User: What chemical problem does this site on the ribosomal protein S18 acetylase RimI from Arthrobacter pose for a nanobody?

The target sequence is: MTFTLRTATPEDAETLPRLHLAAWKESYGHLLPKEFFETREATMDESVERHRKALAGAYQPVLAHDNAGELVGMAFAAPSRDDDAPCSLELQMIYALRRVHGTGVGQALLDAVIGKDEAYLWVLEDNPRAQAFYRRNGFVPDGRRELLPPEWEELPEIRMVRPAVGG

The starting nanobody is: QVQLQESGGGLVQAGGSLRLSCAASGRTFIIEDLGWFRQAPGTEREFVAAIHVDTGKEYYADSVKGRFTISIDKAKNTVYLQMNSLKPEDTAVYYCAARSEWSPPSGFSYWGQGTQVTVSS

Predicted starting complex, target first:
């Protein structure tokens, strides 16, 4: 599969929140109630407008499109949000639709947003596929574990950290 | 990027009521959820209530259900916590908190400075 990467612009506000919801359904659909997804579908217009405003500023994720021009993945890294962060760069999001898994798109997105830098992330404890991808890229658990809020069914997450690569 | 300022704390008799307010400012368009946590001396900070900004869906800790009500004025970017039938066990510093839309791993990441609520017997 061939794919292209580019930085998002405000014109991507219509498709980006739809990609998020689709990726969440694929990854978390059996862990979260149907209402969780229905709520977000029902408020898609507000999410689109929120994304439009964010994309006009500092929020500039990298997007992946397939040959047909369909948005199939995204990633975003930014300065750490955690008070006790192990380093200054956080991989805040990386998603790829199931149909493009194994094509190299996830790797290309990761490399585009964190390069060879030291970085950390949070990942669901019950997401072995994502954890395996992060381990192949040098991330290891650092011992931190947190619960998501009740809206997210208090699903547990673990933090993973990677030193700078080939540095 | 997001600043939160609480108000409305104070001293109240058991059985009484207080209304807390939290004004959000800065890049408020990134906020998906607003909520309240509390911390009594010698304890961990605990969840009290939250509201999903877009839908108004409300979430409560079991210990406050039926007594506390969360609400939001979206035009003012302000969340409220109406606390009724207060008990001495509700005595704590109450923190306003915000969660951004960008990631499920990003829990509540923005915090206010806290406002003291003291319930006397």
């Amino acid at each position: 599969m061939t794919f292209t990467l580019r930085t998002a612009t405000p014109e991507d506000a219509e498709t980006l929140p739809r990609l998020h919801l689709a990726a969440w359904k694929e990854s978390y659909g059996h862990l979260l109630p149907k209402e969780f997804f229905e709520t977000r579908e029902a408020t898609m217009d507000e999410s689109v407008e929120r994304h439009r405003k964010a994309l006009a500023g500092a929020y500039q994720p990298v997007l992946a499109h397939d040959n047909a021009g369909e948005l199939v993945g995204m990633a975003f890294a930014a300065p750490s949000r955690d008070d006790d962060a192990p380093c200054s760069l956080e991989l805040q999001m990386i998603y790829a639709l199931r149909r493009v898994h194994g094509t190299g798109v996830g790797q290309a997105l990761l490399d585009a947003v964190i390069g060879k830098d030291e970085a950390y992330l949070w990942v669901l404890e019950d997401n072995p596929r994502a954890q395996a991808f992060y381990r192949r890229n040098g991330f290891v658990p650092d011992g931190r574990r947190e619960l998501l809020p009740p809206e997210w069914e208090e699903l547990p997450e673990i933090r993973m950290v990677r030193p700078a690569v080939g540095g | 990027q997001v600043q939160l300022q609480e108000s409305g704390g104070g001293l109240v008799q058991a059985g009484g009521s207080l209304r807390l307010s939290c004004a959000a400012s800065g890049r408020t368009f990134i906020i998906e959820d607003l909520g309240w946590f509390r911390q009594a001396p010698g304890t961990e900070r605990e969840f009290v209530a939250a509201i999903h900004v877009d839908t108004g869906k409300e979430y409560y800790a079991d210990s406050v259900k039926g007594r506390f009500t969360i609400s939001i004025d979206k035009a003012k970017n302000t969340v409220y916590l109406q606390m009724n039938s207060l008990k001495p066990e509700d005595t704590a510093v109450y923190y306003c908190a915000a969660r951004s839309e960008w990631s499920p791993p990003s829990g509540f990441s923005y915090w206010g400075q806290g406002t003291q609520v003291t319930v006397s017997s």

Model: The site mixes acidic and basic side chains with aromatic and other nonpolar ones. A binder has to cover the nonpolar patches while accommodating both kinds of charge, since burying an unpaired charge is costly. All structures and outcomes here are computed, and none is measured. Numbering runs sequentially along each chain, without an antibody scheme.

User: The first step swaps the binder's tyrosine 59 to glutamine. Is that an improvement or a regression?

Model: A large predicted regression. This CDR2 tyrosine rests against the target's Glu151, and with glutamine the binder has no reliable placement. The broad ring probably offers support that a flexible amide cannot.

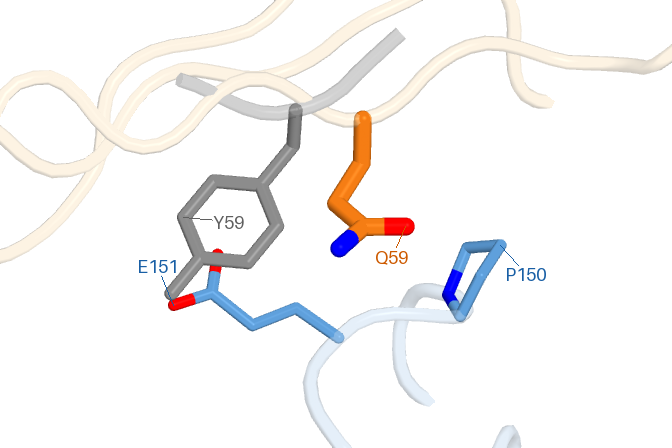
Tyrosine 59 to glutamine near the target's Pro150 and Glu151, with the old side chain gray, the new one orange and target residues blue. Throughout, dashed lines are the polar contacts of just the one model drawn; the text goes by what most predictions agree on, which may be fewer bonds.

User: Give a verdict on glutamate 32 to arginine with aspartate 54 to asparagine: tighter, looser or the same?

Model: Much looser, by prediction. Glu32 in CDR1 and Asp54 in CDR2 form salt bridges with the target's Arg40 and Arg50, respectively, although each also sits near an acid. The variant finds no dependable pose. Giving up both bridges may explain that, but neither swap is isolated.

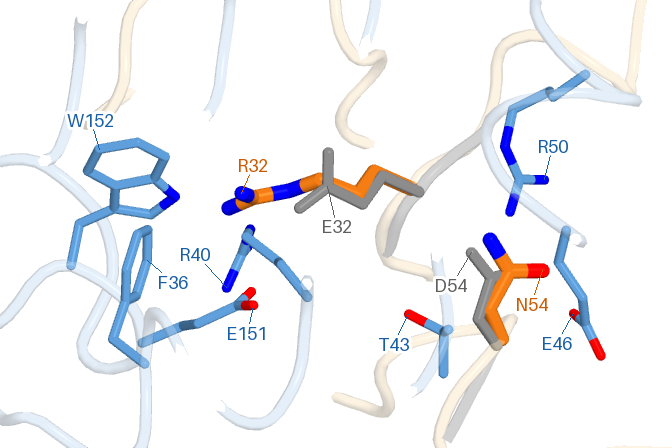
Glutamate 32 to arginine and aspartate 54 to asparagine, laid onto the earlier pose near the target's Arg40, Glu46, Arg50 and Glu151.

User: Would a variant with arginine 27 to isoleucine, phenylalanine 29 to methionine, aspartate 33 to glutamine and arginine 99 to proline beat the running best?

Model: Probably not; it is predicted to fall short. Gln33 replaces a repulsion with a hydrogen bond to the target's Glu151. However, Met29 only grazes the target's Ala54, where phenylalanine covered Lys53 and Ala54. Pro99 loses arginine's contact with the target's Trp152, and Ile27 makes no lasting contact. The lost packing may outweigh the relief.

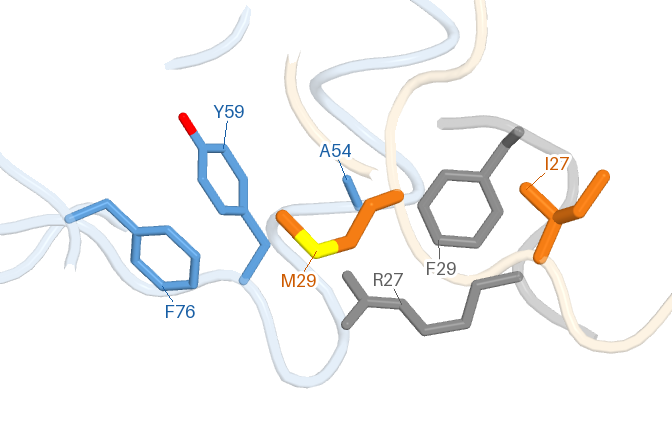
Phenylalanine 29 to methionine and arginine 27 to isoleucine near the target's Ala54, Tyr59 and Phe76, with the old binder laid onto the new pose.

User: Does combining isoleucine 30 to glutamate, aspartate 33 to histidine, aspartate 54 to glutamate and proline 105 to histidine raise, lower or preserve binding?

Model: It lowers predicted binding, and the pose becomes uncertain. Pro105 in CDR3 had nestled against the target's Trp122 and Glu157, and Asp54 had paired with its Arg50. Larger side chains could disturb either fit, but the cause cannot be assigned.

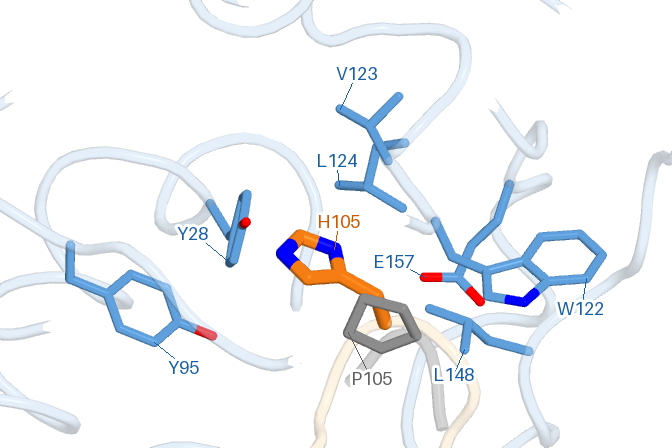
Proline 105 to histidine near the target's Tyr28, Trp122 and Glu157.

User: Is lysine 57 to arginine an improvement or a regression?

Model: Neither; it is modelled as on par. Both side chains reach from CDR2 to form a salt bridge with the target's Glu35, so either positive group seems adequate. The starting design remains the running best.

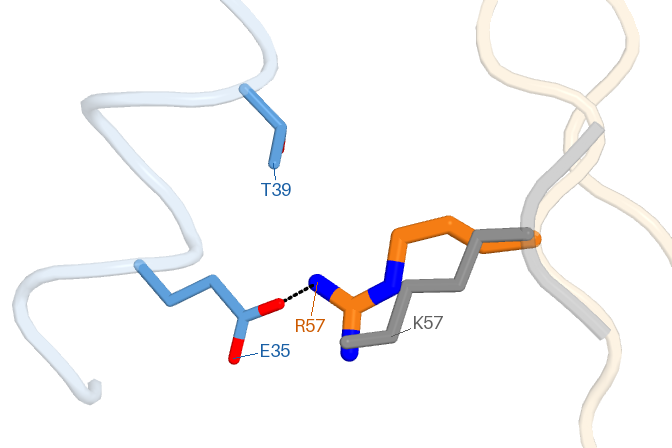
Lysine 57 to arginine beside the target's Glu35 and Thr39.

User: What is the verdict on phenylalanine 29 to leucine with serine 109 to tyrosine?

Model: About the same predicted binding. Tyr109 in CDR3 lies against the target's Arg81, which serine only brushed, while Leu29 gives up most of the contact with its Lys53 and Ala54. Gain and loss may cancel, and neither swap is kept.

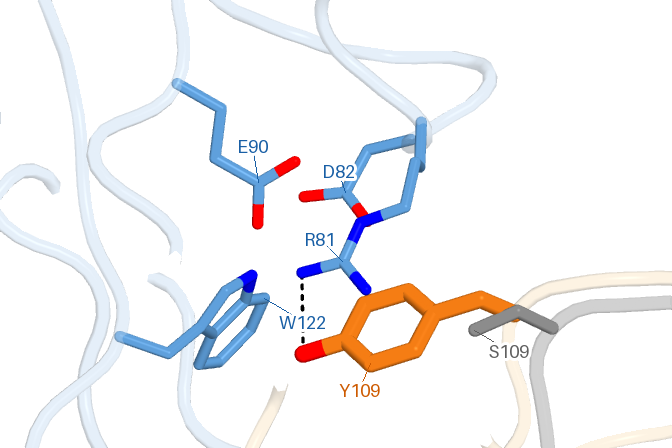
Serine 109 to tyrosine near the target's Arg81, Asp82 and Glu90.

User: If built, would phenylalanine 29 to tyrosine beat the running best?

Model: Most likely yes, according to the prediction. The ring moves from the target's Lys53 and Ala54 to its Ala58, Tyr59 and Phe76, while the binder's Ile30 settles against the target's Arg50, His51 and Ala54. Tyrosine keeps the aromatic surface and adds a polar tip, which may favor this seating of CDR1. Tyr29 is carried forward.

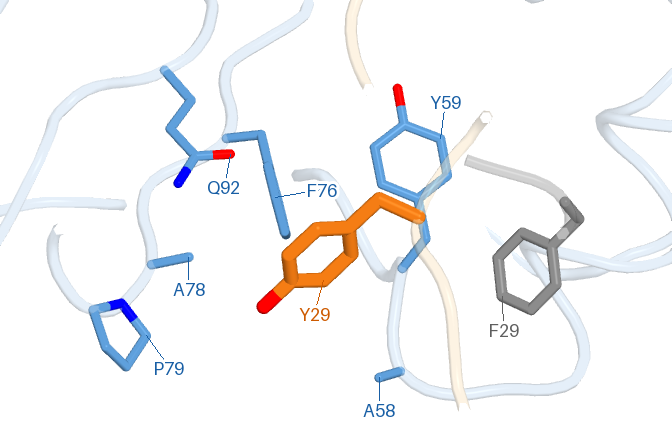
Phenylalanine 29 to tyrosine near the target's Ala58, Tyr59 and Phe76, with the old binder laid onto the new pose.

User: What do glycine 107 to arginine and serine 109 to lysine do to binding?

Model: They raise it in the prediction. Glycine scarcely reached the target, whereas Arg107 lies along its Trp122 and residues Glu146 to Leu148, and pairs with Asp82. Lys109 trades serine's hydrogen bond to the target's Arg81 for salt bridges with Asp82 and Glu90. These acids apparently reward long positive side chains despite the nearby arginine. Both swaps join the running best.

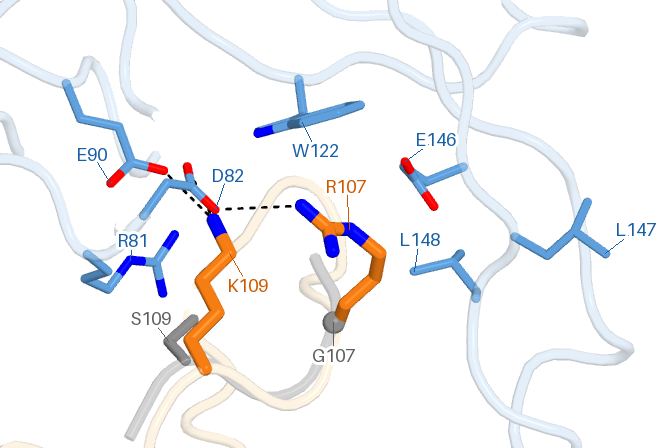
Glycine 107 to arginine and serine 109 to lysine among the target's Arg81, Asp82, Glu90 and Trp122.

User: Take tyrosine 29 to glutamate, isoleucine 30 to asparagine, serine 103 to threonine and lysine 109 to glutamate. Improvement or regression?

Model: A large computed regression. Glu109 pairs with the target's Arg81 but forfeits the bridges to Asp82 and Glu90. Thr103 also turns to Arg81, losing serine's backbone hydrogen bond with the target's Met93. In CDR1, Glu29 meets the target's Lys53, while Asn30 loses isoleucine's contact with Ala54. The new contacts seem poor compensation, though no single swap can be blamed.

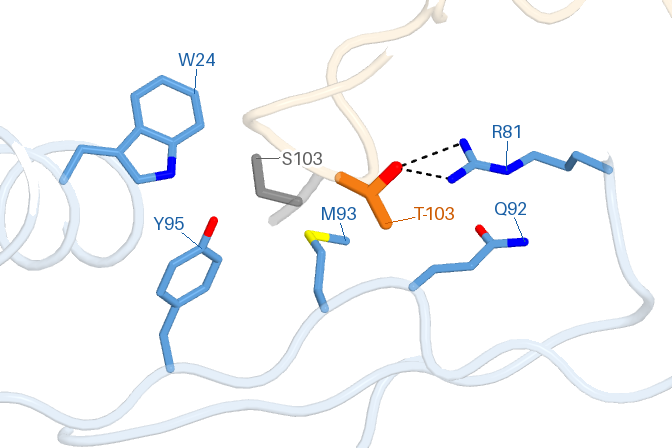
Serine 103 to threonine near the target's Trp24, Arg81 and Met93.

User: Tighter, looser or the same with tyrosine 29 to leucine, tyrosine 59 to isoleucine, proline 104 to glycine and proline 105 to leucine?

Model: Far looser, as modelled. Leu29 loses tyrosine's light contacts, although Ile59 still reaches the target's Glu151. Gly104, like the proline, touches only lightly. Leu105 keeps the target's Tyr28 but exchanges Leu148 and Trp152 for Leu124. Removing both prolines may leave CDR3 too flexible, which contacts alone cannot establish.

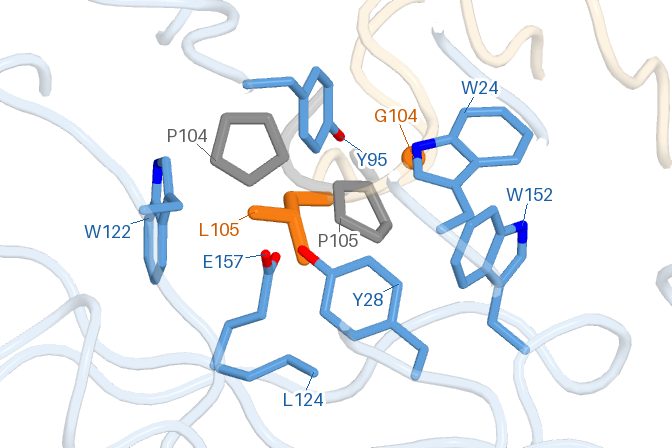
Proline 105 to leucine and proline 104 to glycine near the target's Trp24, Tyr28, Leu124 and Trp152.

User: Would serine 106 to proline with phenylalanine 108 to tyrosine beat the running best?

Model: Probably not; it is expected to fall far short. Either ring at 108 meets the target's Pro149, and Pro106 gains contact with its Trp152. Elsewhere, the binder's His52, Val53 and Arg99 lose hold of the target's Arg40, Arg50 and Pro149, respectively, suggesting a wider disturbance.

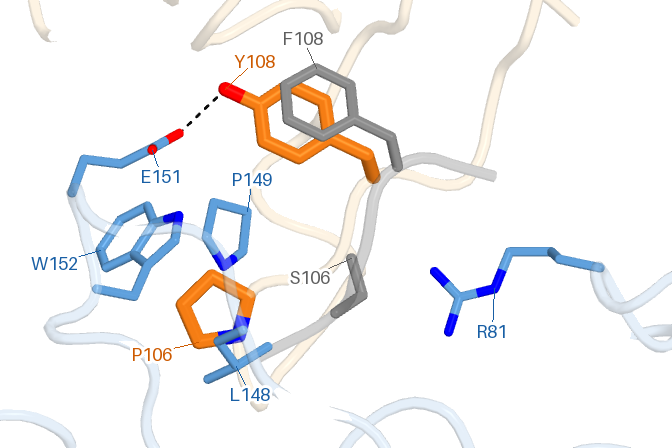
Serine 106 to proline and phenylalanine 108 to tyrosine near the target's Pro149 and Trp152.

User: Does serine 106 to proline alone raise, lower or preserve binding?

Model: It sharply lowers predicted binding, so this swap does harm without Tyr108. Proline presses against the target's Leu148 and Trp152, where serine had little contact, yet the same contacts vanish elsewhere. Its ring restricts the backbone and removes an amide hydrogen, which may force CDR3 into a less suitable shape.

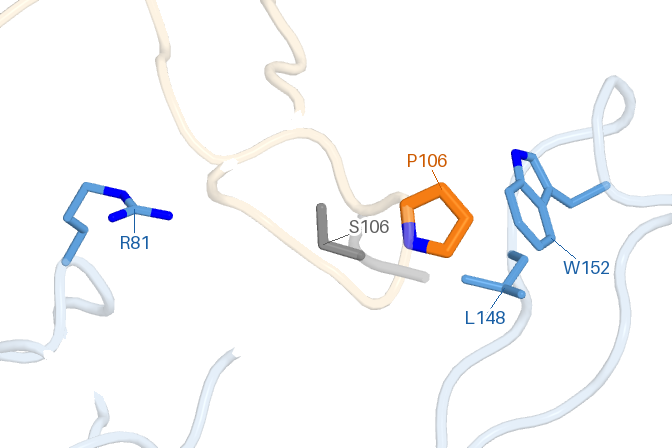
Serine 106 to proline near the target's Arg81, Leu148 and Trp152.

User: Are histidine 52 to phenylalanine, aspartate 54 to proline, tryptophan 102 to leucine and proline 104 to serine together an improvement or a regression?

Model: A large predicted improvement, with a shifted pose. Phe52 trades a hydrogen bond to the target's Arg40 for packing against Thr39. Pro54 rests on the target's Thr43 and Glu46, removing an acid from beside that glutamate, and the binder's Glu32 takes up the lost bridge to Arg50. Leu102 meets the target's His51, Ala54 and Tyr59, where tryptophan met Tyr59, Phe76 and Met93. Ser104 has no stable contact. Nonpolar groups may suit this helical surface better, but the credit is shared, and all four swaps carry forward.

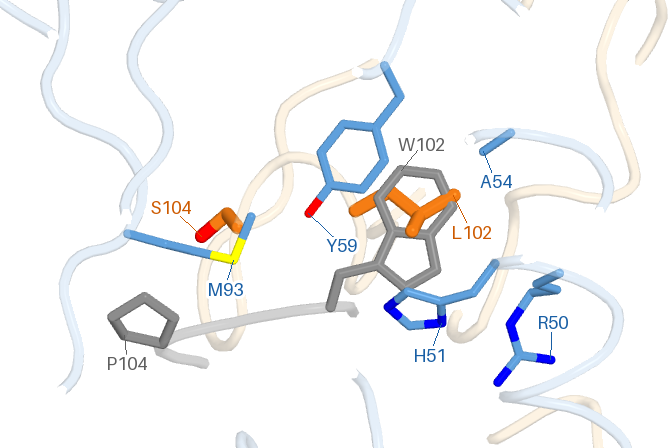
Tryptophan 102 to leucine and proline 104 to serine near the target's His51, Ala54, Tyr59 and Met93, with the old binder laid onto the new pose.

User: Your verdict on phenylalanine 52 to histidine with proline 54 to valine?

Model: Much looser in the model. His52 leaves the target's Thr39 and merely skims Glu151, while Val54 keeps Glu46 but loses Thr43. The binder's Glu101 also loses its contacts with the target's Ser47 and His51. This suggests the CDR2 pair helps seat the binder, without showing which member matters more.

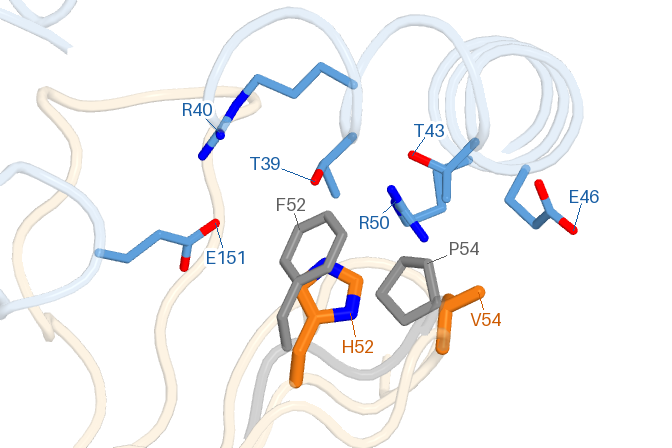
Proline 54 to valine and phenylalanine 52 to histidine near the target's Thr39, Thr43, Glu46 and Glu151.

User: Would arginine 27 to threonine with tyrosine 110 to phenylalanine beat the running best?

Model: Probably not; they are predicted to be even. Arg27 hardly touched the target, and Thr27 makes no persistent contact. Either ring at 110 lies against the target's Arg81, so the hydroxyl appears dispensable. The running best is unchanged.

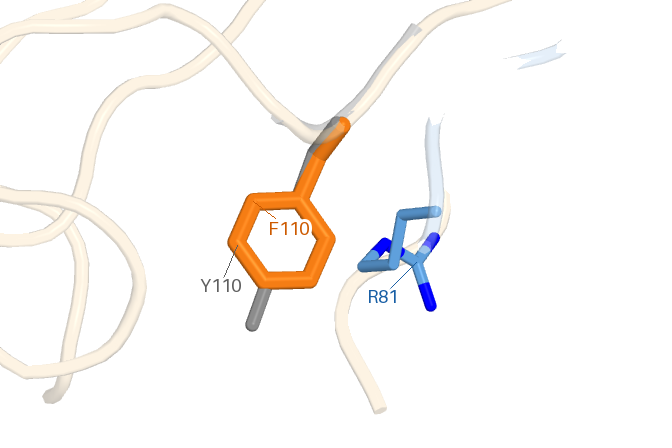
Tyrosine 110 to phenylalanine beside the target's Arg81.

User: What do arginine 107 to lysine and phenylalanine 108 to glycine do to binding?

Model: They lower it greatly in the prediction, and the pose shifts. In the running best, Arg107 lies against the target's Trp122 and bridges Glu146 and Glu157, whereas Lys107 meets Gln92 instead. Gly108 loses the ring's contact with the target's Pro149. Keeping the charge does not rescue this pair, perhaps because both arginine's flat tip and the neighboring ring matter.

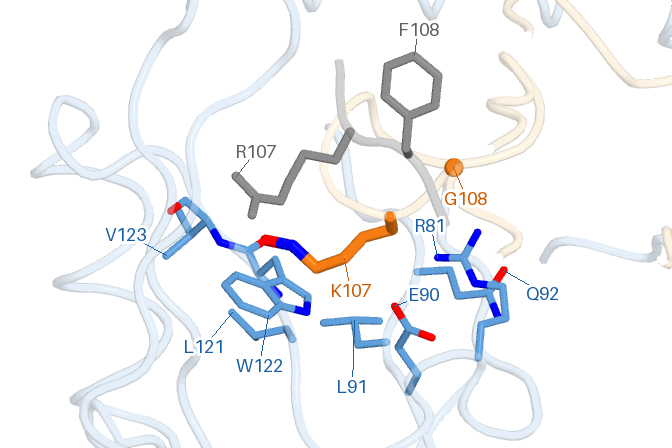
Arginine 107 to lysine and phenylalanine 108 to glycine near the target's Arg81, Gln92 and Trp122, with the old binder laid onto the new pose.

User: Which design is best overall, and what does this target want from a binder?

Model: The best carries Tyr29, Phe52, Pro54, Leu102, Ser104, Arg107 and Lys109. It is predicted to bind far better than the start, with a confidently modelled interface.

Its sequence is: QVQLQESGGGLVQAGGSLRLSCAASGRTYIIEDLGWFRQAPGTEREFVAAIFVPTGKEYYADSVKGRFTISIDKAKNTVYLQMNSLKPEDTAVYYCAARSELSSPSRFKYWGQGTQVTVSS

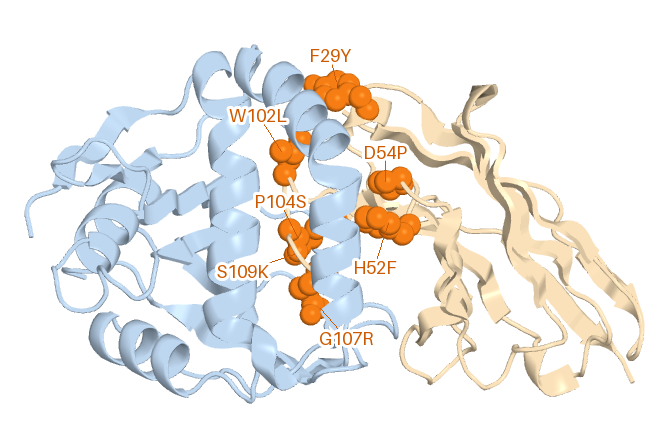
The final complex, with the target pale blue, the binder pale orange and side chains that differ from the start as orange spheres.

The predictions favor long positive side chains in CDR3: Arg107 against the target's Trp122, Glu146 and Glu157, and Lys109 by its Asp82 and Glu90. Acids at binder positions 32 and 101 pair with the target's Arg50, and lysine or arginine at 57 serves its Glu35.

They also favor Phe52, Pro54 and Leu102 as a group along the target's helical surface. Tyrosine suits binder position 29, ending up against the target's Lys53 and Ala54. Rings at binder positions 47, 59 and 108 cover the target's loop from Pro149 to Glu151, and another at 110 meets its Arg81.

The clearest swaps to avoid are glutamine at 59 and proline at 106, each predicted to weaken binding greatly on its own. Reversing the charge at 32 or 109, or removing Pro105 or the ring at 108, also looks unfavorable, although those swaps appear only in combination with others.